Designing a minibinder against a SnoaL-like domain-containing protein

The binder covers a mixed surface on its target, a SnoaL-like domain-containing protein. Acidic side chains at the end of a helix lie beside tryptophans, and next to them run strands joined by a short loop, offering both nonpolar side chains and hydrogen-bonding groups. Every structure here is a model, and every statement about binding rests on computation rather than experiment.

Target sequence: MDLITTAEVEAAATRLMTAFAATNTDDYFDCFAPDATFVFHSEPDRLTSRGEYRALWQGWLEDGWRVAGCASSKAHIQIAGPTAVFSHDVKTVIDVAGTKETLHERETIIFTRTESGSVLAVHEHLSPAPASPKENS

Starting minibinder, 90 residues: NLSEEEREAMRQAFVRFVKAAKELRKAGHHGDEIFSGLSKENRKKQVRVVRRVNERYGPDAMEWLASLSEDERVAIFDEVLDEVLEEDRQ

Here is the predicted structure of the unmutated complex.
Amino acid sequence: MDLITTAEVEAAATRLMTAFAATNTDDYFDCFAPDATFVFHSEPDRLTSRGEYRALWQGWLEDGWRVAGCASSKAHIQIAGPTAVFSHDVKTVIDVAGTKETLHERETIIFTRTESGSVLAVHEHLSPAPASPKENS
Amino acid sequence: NLSEEEREAMRQAFVRFVKAAKELRKAGHHGDEIFSGLSKENRKKQVRVVRRVNERYGPDAMEWLASLSEDERVAIFDEVLDEVLEEDRQ
Repeated sequence: MDLITTAEVEAAATRLMTAFAATNTDDYFDCFAPDATFVFHSEPDRLTSRGEYRALWQGWLEDGWRVAGCASSKAHIQIAGPTAVFSHDVKTVIDVAGTKETLHERETIIFTRTESGSVLAVHEHLSPAPASPKENS
Repeated sequence: NLSEEEREAMRQAFVRFVKAAKELRKAGHHGDEIFSGLSKENRKKQVRVVRRVNERYGPDAMEWLASLSEDERVAIFDEVLDEVLEEDRQ
């Protein structure tokens, strides 16, 4: 039985978010399997590997992009054998050479235990957050 | 030591960046590089120019620049680029 535990998923998610918030390229991309896939609302097509995503990220860094803040809320973990579905709301402040923007997004990350026993992300889906539920009452 | 062709490419990239300011919140996660069409060295200079503009004119700089004529935007860009290039000579 190769069940992934909630504690392992929490640790993996924390490593990923900490590295992202620090804009730490090596630590962030070490959180993903080499063949991980990504669906970002800003991209017309699925990214088909960690390497493909890393290349885009490096281009953003060269243009002065960084993460200036990242806050997670409403985390939920669903265990399915060796695989877990981690979902949360994310508020991210992006800074491009001093021009800052705040993003409100929902994110789902699929973690799995690999053959080596490591827990890695194999898929990320990112969508815009819906409008605030308490707008104008 | 920037050729005239390189300077013009940087002017046009700056103008595009200013025009895209409201859409910038998604630019870092989109497929294309923000300053596509520039060499790696000139992207670094462009980042320094944008940073200097933001420092000089404040957090609303890009919105303010978008309200100016293109000639005025280019004039501000050229002034700041000249400052960046002079720093490299020191």

In the starting design, the binder's third helix supplies Lys40 and Arg43, which form salt bridges with target Glu62 and Asp63, while its Val50, Arg51 and Asn54 meet the target loop around Ala97. The second helix lies against target Ser42, Trp60 and Asp63. Binder Phe17 and Met62 rest on target Thr99, and binder Arg25 pairs with target Glu101. Each mutant is made from the current lead, meaning the best design so far, and compared with it. All swaps are in the binder.

What does Ile34 to Leu do in the second helix? The mutant scores level with the starting design, which remains the current lead. Neither side chain keeps a lasting contact with the target, so rearranging this nonpolar group has little to act on.

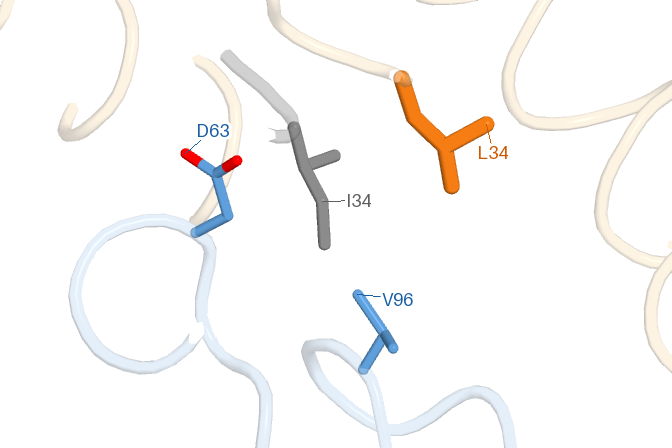
Ile34 to Leu, with the old side chain in gray, the new one in orange, and target Asp63 and Val96 in blue. These views use one predicted model apiece and draw its polar contacts as dashes; the text counts only contacts that most of the models share.

What happens when Gly31 to Leu is combined with Val50 to Ile? The modelled interface improves, and both swaps are carried forward. Gly31, in the second helix, has no stable contact, whereas leucine reaches target Trp65 and Val96. Position 50 sits against target Ala97 before and after. Covering nonpolar surface is a plausible source of the gain, but the binder also shifts position, and neither swap can be credited alone.

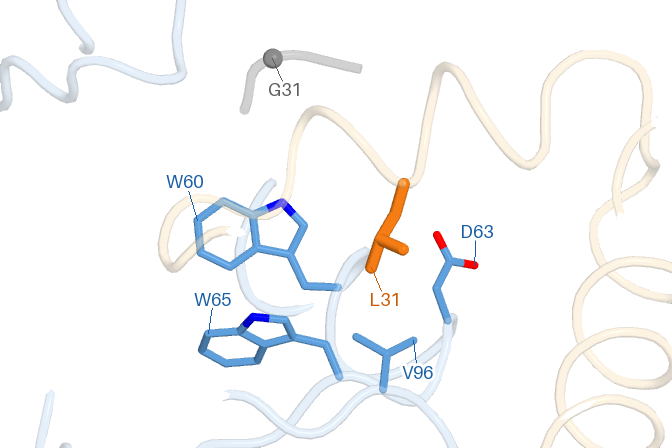
Gly31 to Leu near target Trp60, Asp63, Trp65 and Val96, with the old binder laid onto the new pose.

How does Asn54 to Thr fare in the third helix? It is predicted to destabilize the complex and is dropped. Asparagine hydrogen-bonds to the backbone of target Ala97 and to Thr99 while lying against Gly98. Threonine keeps only the Gly98 contact, probably because its shorter side chain cannot bridge the same partners as an amide.

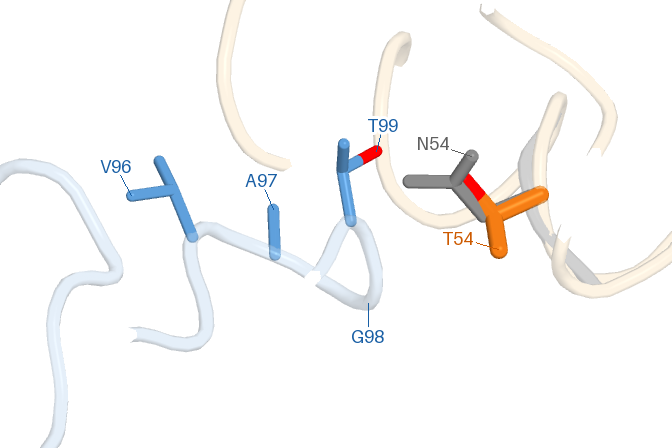
Asn54 to Thr beside target Val96, Ala97, Gly98 and Thr99.

What follows from Leu31 to Glu? This mutant scores far below the current lead. Leucine lies against target Trp65 and Val96, but with glutamate the binder cannot be placed reliably, so its new contacts are unknown. A likely difficulty is the cost of pressing a charged group against nonpolar surface.

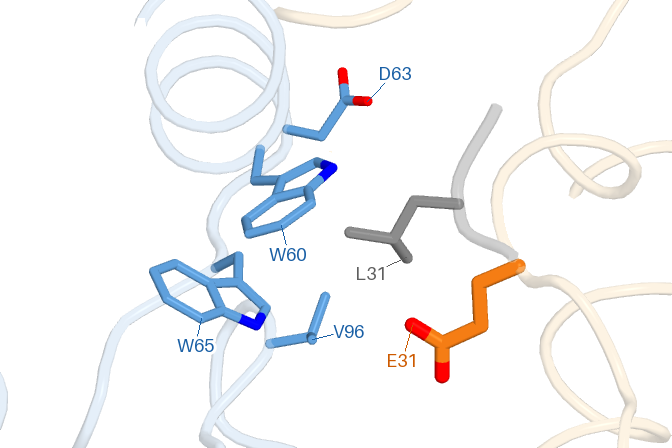
Leu31 to Glu, laid onto the earlier design's pose, with target Trp60, Asp63, Trp65 and Val96.

And what about Leu31 to Asn? The modelled interface deteriorates, so leucine stays. Asparagine contacts target Asp63 in place of Trp65 and Val96, which suggests that even an uncharged polar side chain is a poor match for this patch.

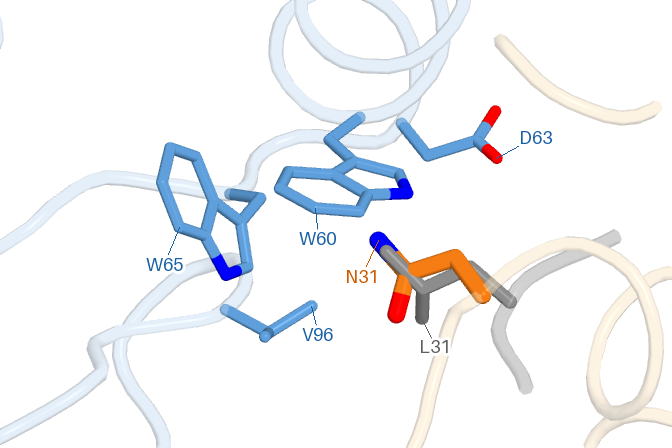
Leu31 to Asn among target Trp60, Asp63, Trp65 and Val96.

What does Leu24 to Gly do in the loop after the first helix? It is predicted to stabilize the complex greatly, and the mutant becomes the current lead. Both residues only graze target Glu101, so direct contacts do not explain the gain. The binder does settle differently, and glycine's backbone freedom may allow a better fit.

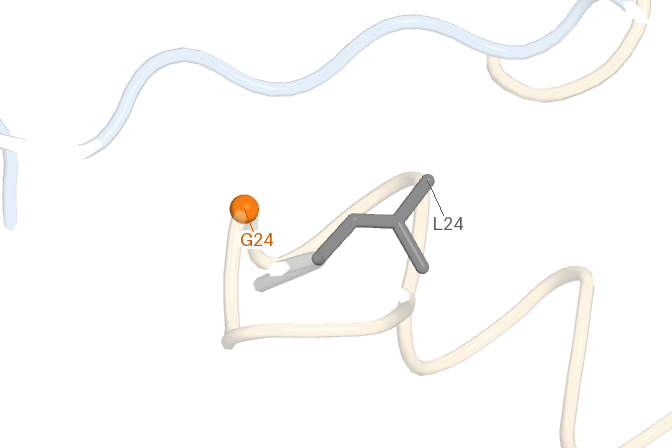
Leu24 to Gly, with the old binder laid onto the new pose and no target residue close enough to draw.

How does Lys26 to Leu fare in the same loop? It scores above the current lead and is kept. Lysine only brushes target Glu101, while leucine rests on target Thr99 and hydrogen-bonds to Glu101 through its backbone. Since that bond belongs to the main chain, leucine may help by seating the loop where it can form.

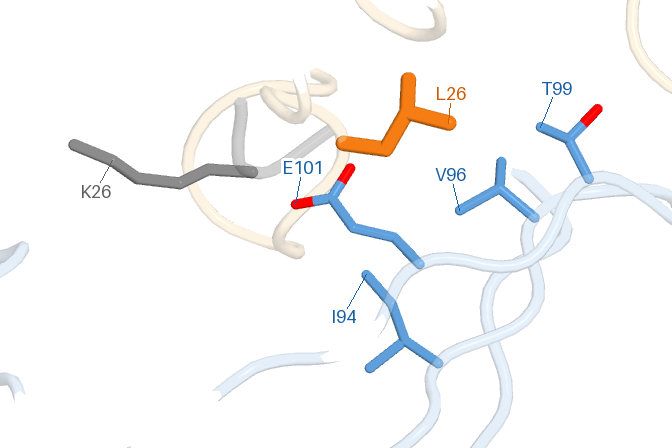
Lys26 to Leu beside target Ile94, Val96, Thr99 and Glu101.

What comes of pairing Ala27 to Ser with Leu31 to Gly? The modelled interface holds about steady, and neither swap is kept. In the loop, Ser27 retains alanine's faint contacts with target Ile94, Glu101 and Leu103 and also skims Ser42. Gly31 gives up leucine's fit against target Asp63, Trp65 and Val96, leaving only a light touch on Asp63. The contacts do not explain the tie, which cautions against treating Leu31 as indispensable.

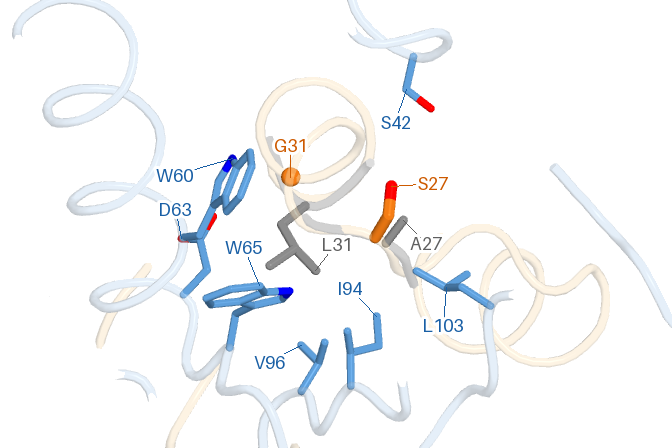
Ala27 to Ser and Leu31 to Gly, with target Ser42, Trp60, Asp63, Trp65, Ile94, Val96 and Leu103.

What is the effect of Arg51 to Asn in the third helix? Predicted stability is about the same, and arginine stays. Both residues lean on target Ala97, a contact that seems to need neither a long side chain nor a positive charge.

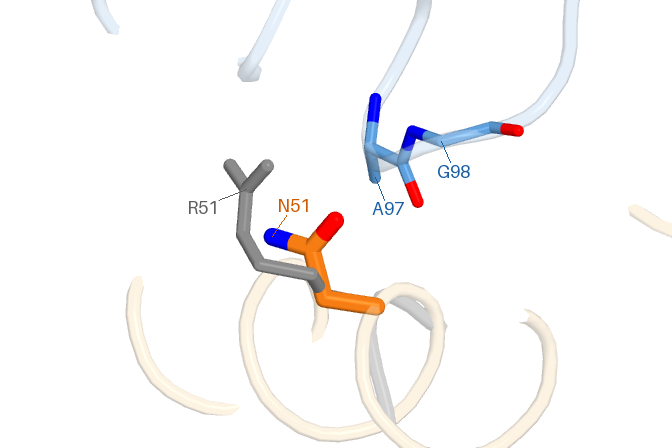
Arg51 to Asn beside target Ala97 and Gly98.

How does the loop swap Arg25 to Val compare? It scores on a par with the current lead and is not adopted. In the current lead, Arg25 holds target Glu101 through a backbone hydrogen bond rather than the starting salt bridge. Valine makes the same bond, which probably accounts for the tie.

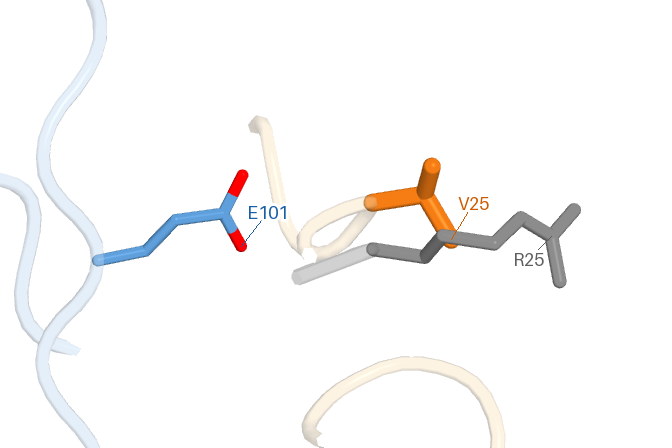
Arg25 to Val next to target Glu101.

What happens with His29 to Arg and Asn54 to Arg together? The pair is predicted to destabilize the complex and is set aside. In the second helix, Arg29 keeps histidine's contact with target Ser42 and adds Glu43. Arg54 still touches target Gly98 and now bonds to its backbone, but the hydrogen bonds to Ala97 and Thr99 disappear. Binder Met62 also loses target Thr99. The losses at position 54 echo the threonine mutant, although the two swaps cannot be judged separately here.

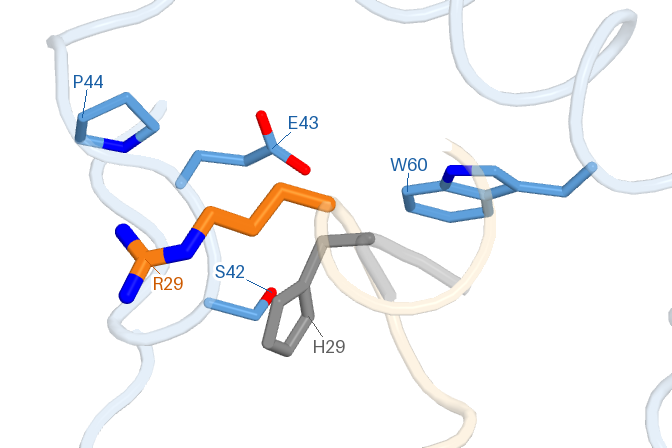
His29 to Arg with target Ser42, Glu43, Pro44 and Trp60.

What does Arg43 to Tyr do in the third helix? The modelled interface deteriorates sharply, and arginine is retained. Its salt bridge with target Asp63 gives way to a marginal contact from the neutral ring. The size of the drop suggests that this charge pair anchors the binder.

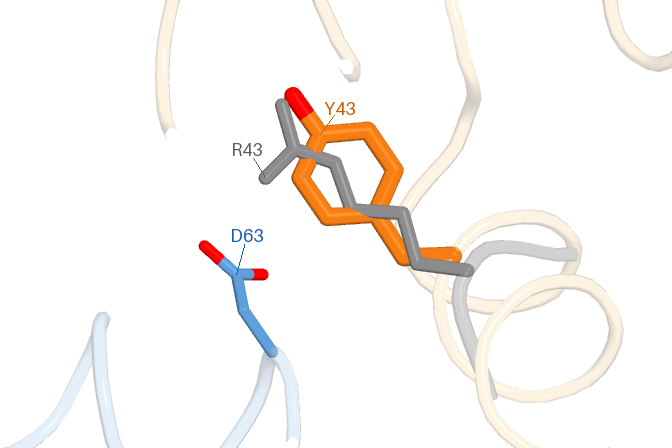
Arg43 to Tyr beside target Asp63.

How does Phe35 to Asp fare in the second helix? The mutant scores about even with the current lead, which is unchanged. Aspartate touches target Asp63, as phenylalanine does, but brings a like charge close to it. Elsewhere, binder His29 gains contact with target Glu43, and binder Asp32 comes near that same acid. These contacts do not clearly explain why the expected repulsion is tolerated.

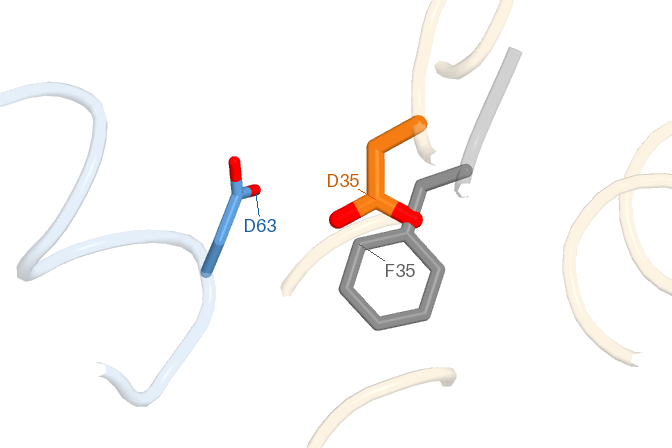
Phe35 to Asp beside target Asp63.

What results from His29 to Phe together with Arg89 to Asn? The modelled interface is neither better nor worse, and neither swap is carried forward. Where histidine meets target Ser42, phenylalanine also spreads over target Phe40, Glu43 and Trp60. Position 89, in the fifth helix, has no persistent contact in either form. Touching more of the target does not necessarily strengthen predicted binding.

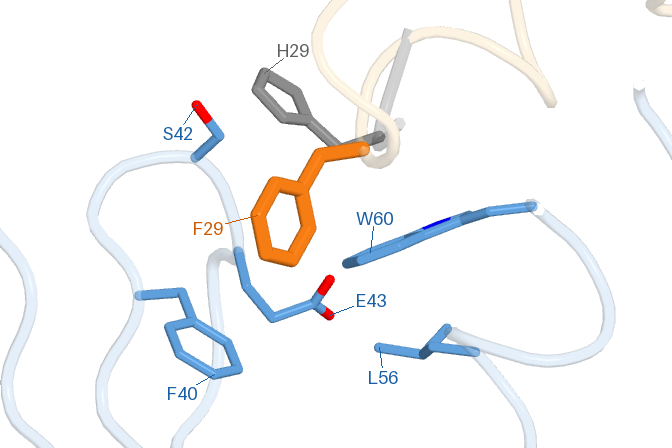
His29 to Phe among target Phe40, Ser42, Glu43, Leu56 and Trp60.

What is the effect of Leu31 to Trp? It scores below the current lead and is discarded. Tryptophan keeps leucine's contacts with target Asp63, Trp65 and Val96, reaches Trp60 and hydrogen-bonds to Asp63. The contacts alone do not account for the decline, though the bulky ring may be awkward to accommodate.

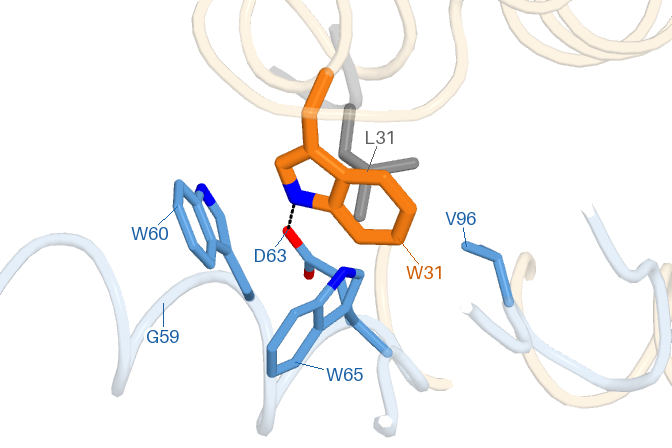
Leu31 to Trp with target Gly59, Trp60, Asp63, Trp65 and Val96.

How does Leu31 to Met compare? This swap is predicted to destabilize the complex, so leucine remains. Methionine keeps target Asp63 and Val96 but loses Trp65. Since the mutant carrying Ser27 and Gly31 also lacks that contact and still ties, the cost may lie in confining a long, flexible side chain that fits less well.

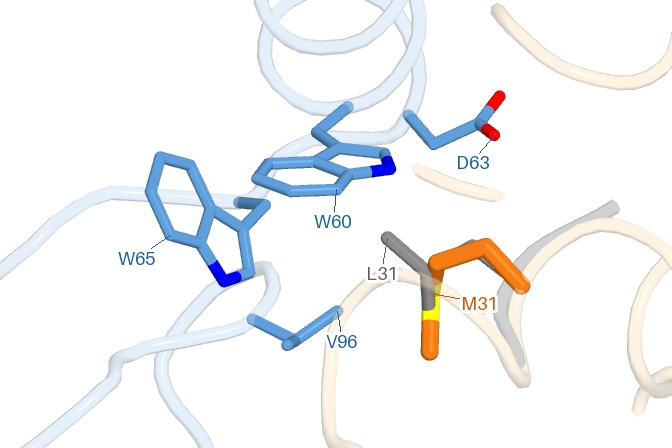
Leu31 to Met with target Trp60, Asp63, Trp65 and Val96.

What follows from Arg51 to Lys? The mutant roughly matches the current lead and does not replace it. Lysine rests on target Ala97 just as arginine and asparagine do, which again points to a tolerant position.

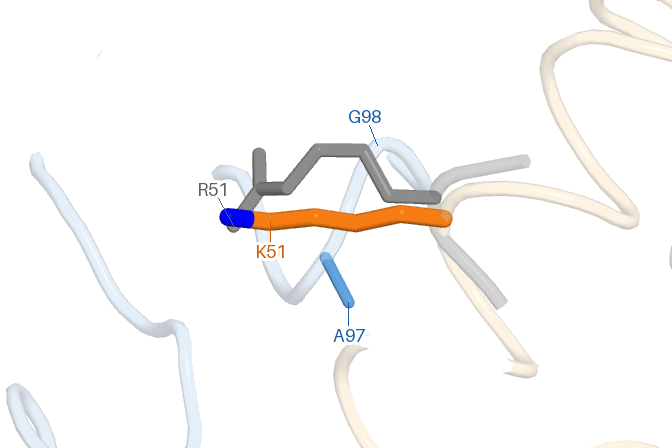
Arg51 to Lys beside target Ala97 and Gly98.

What does Lys40 to Arg do in the third helix? Predicted stability hardly changes, and lysine stays. Arginine keeps the positive charge but only skims target Glu62, losing lysine's salt bridge. That pairing appears to matter much less than the one between binder Arg43 and target Asp63.

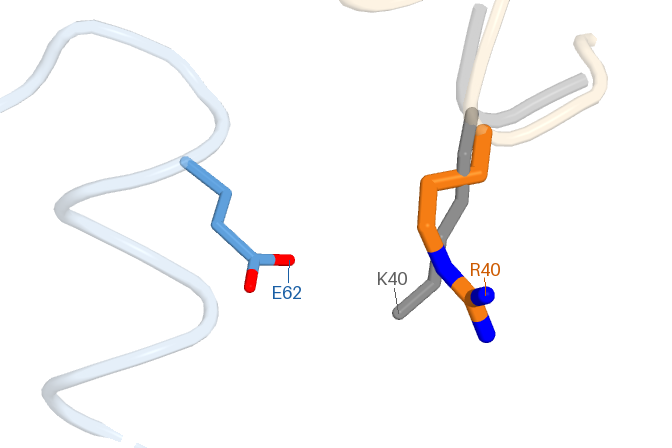
Lys40 to Arg next to target Glu62.

What happens when Ala21 to Leu accompanies Ala27 to Gly? The modelled interface deteriorates, and both alanines are retained. In the first helix, Leu21 turns a faint contact with target Thr99 into a firm one, and binder Leu26 now also presses against target Glu101. Gly27 still grazes target Ile94 and Glu101 but no longer Leu103. Crowding or an overly loose loop could be responsible, but the contacts do not settle which swap is at fault.

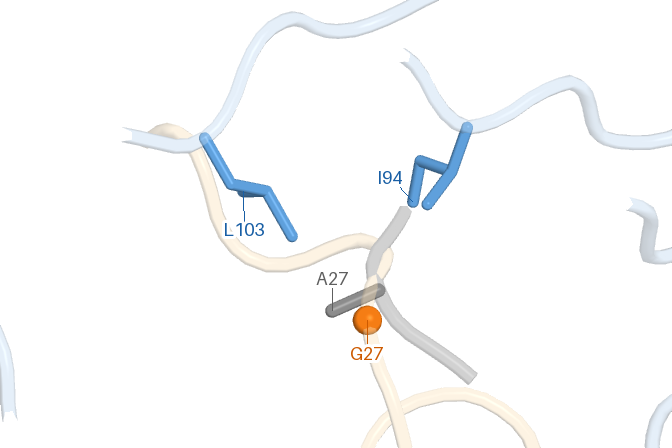
Ala27 to Gly near target Ile94 and Leu103.

The best design overall carries Leu24 to Gly, Lys26 to Leu, Gly31 to Leu and Val50 to Ile. It scores far above the start, and its interface is predicted with confidence.

Final sequence: NLSEEEREAMRQAFVRFVKAAKEGRLAGHHLDEIFSGLSKENRKKQVRVIRRVNERYGPDAMEWLASLSEDERVAIFDEVLDEVLEEDRQ

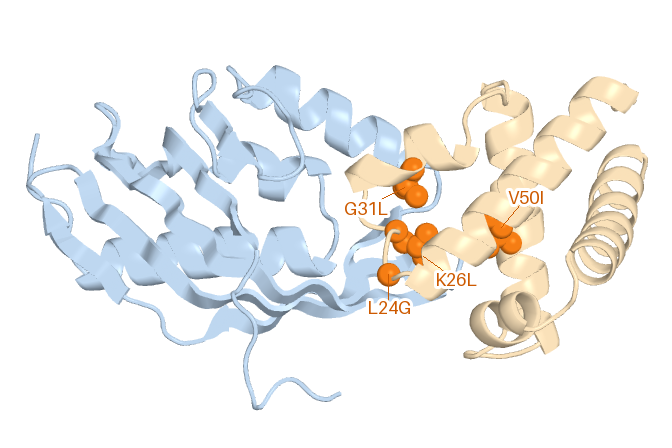
The whole final complex, with the target in pale blue, the binder in pale orange and side chains that differ from the start as orange spheres.

Against this target, the predictions favor polar anchors on the binder's third helix: arginine at 43 to pair with target Asp63, and asparagine at 54 to hydrogen-bond with target Ala97 and Thr99. In the binder's loop, they favor glycine at 24, perhaps for its flexibility, and leucine at 26 against target Thr99, with the backbone at 25 and 26 bonding to target Glu101. At binder position 31, leucine suits target Trp65 and Val96 better than any replacement tried alone, although glycine ties when paired with Ser27. Binder Phe17, Val47, Ile50 and Met62 supply further nonpolar contact, but none is tested in isolation.

The modelled interface tolerates the swaps tried at binder positions 25, 34, 35, 40 and 51. The predictions argue most strongly against tyrosine at 43 and glutamate at 31. They also disfavor asparagine, methionine or tryptophan at 31, threonine at 54, and the combinations of Arg29 with Arg54 and Leu21 with Gly27. Overall, they favor keeping the polar anchors and fitting moderately sized nonpolar side chains around them over simply adding bulk.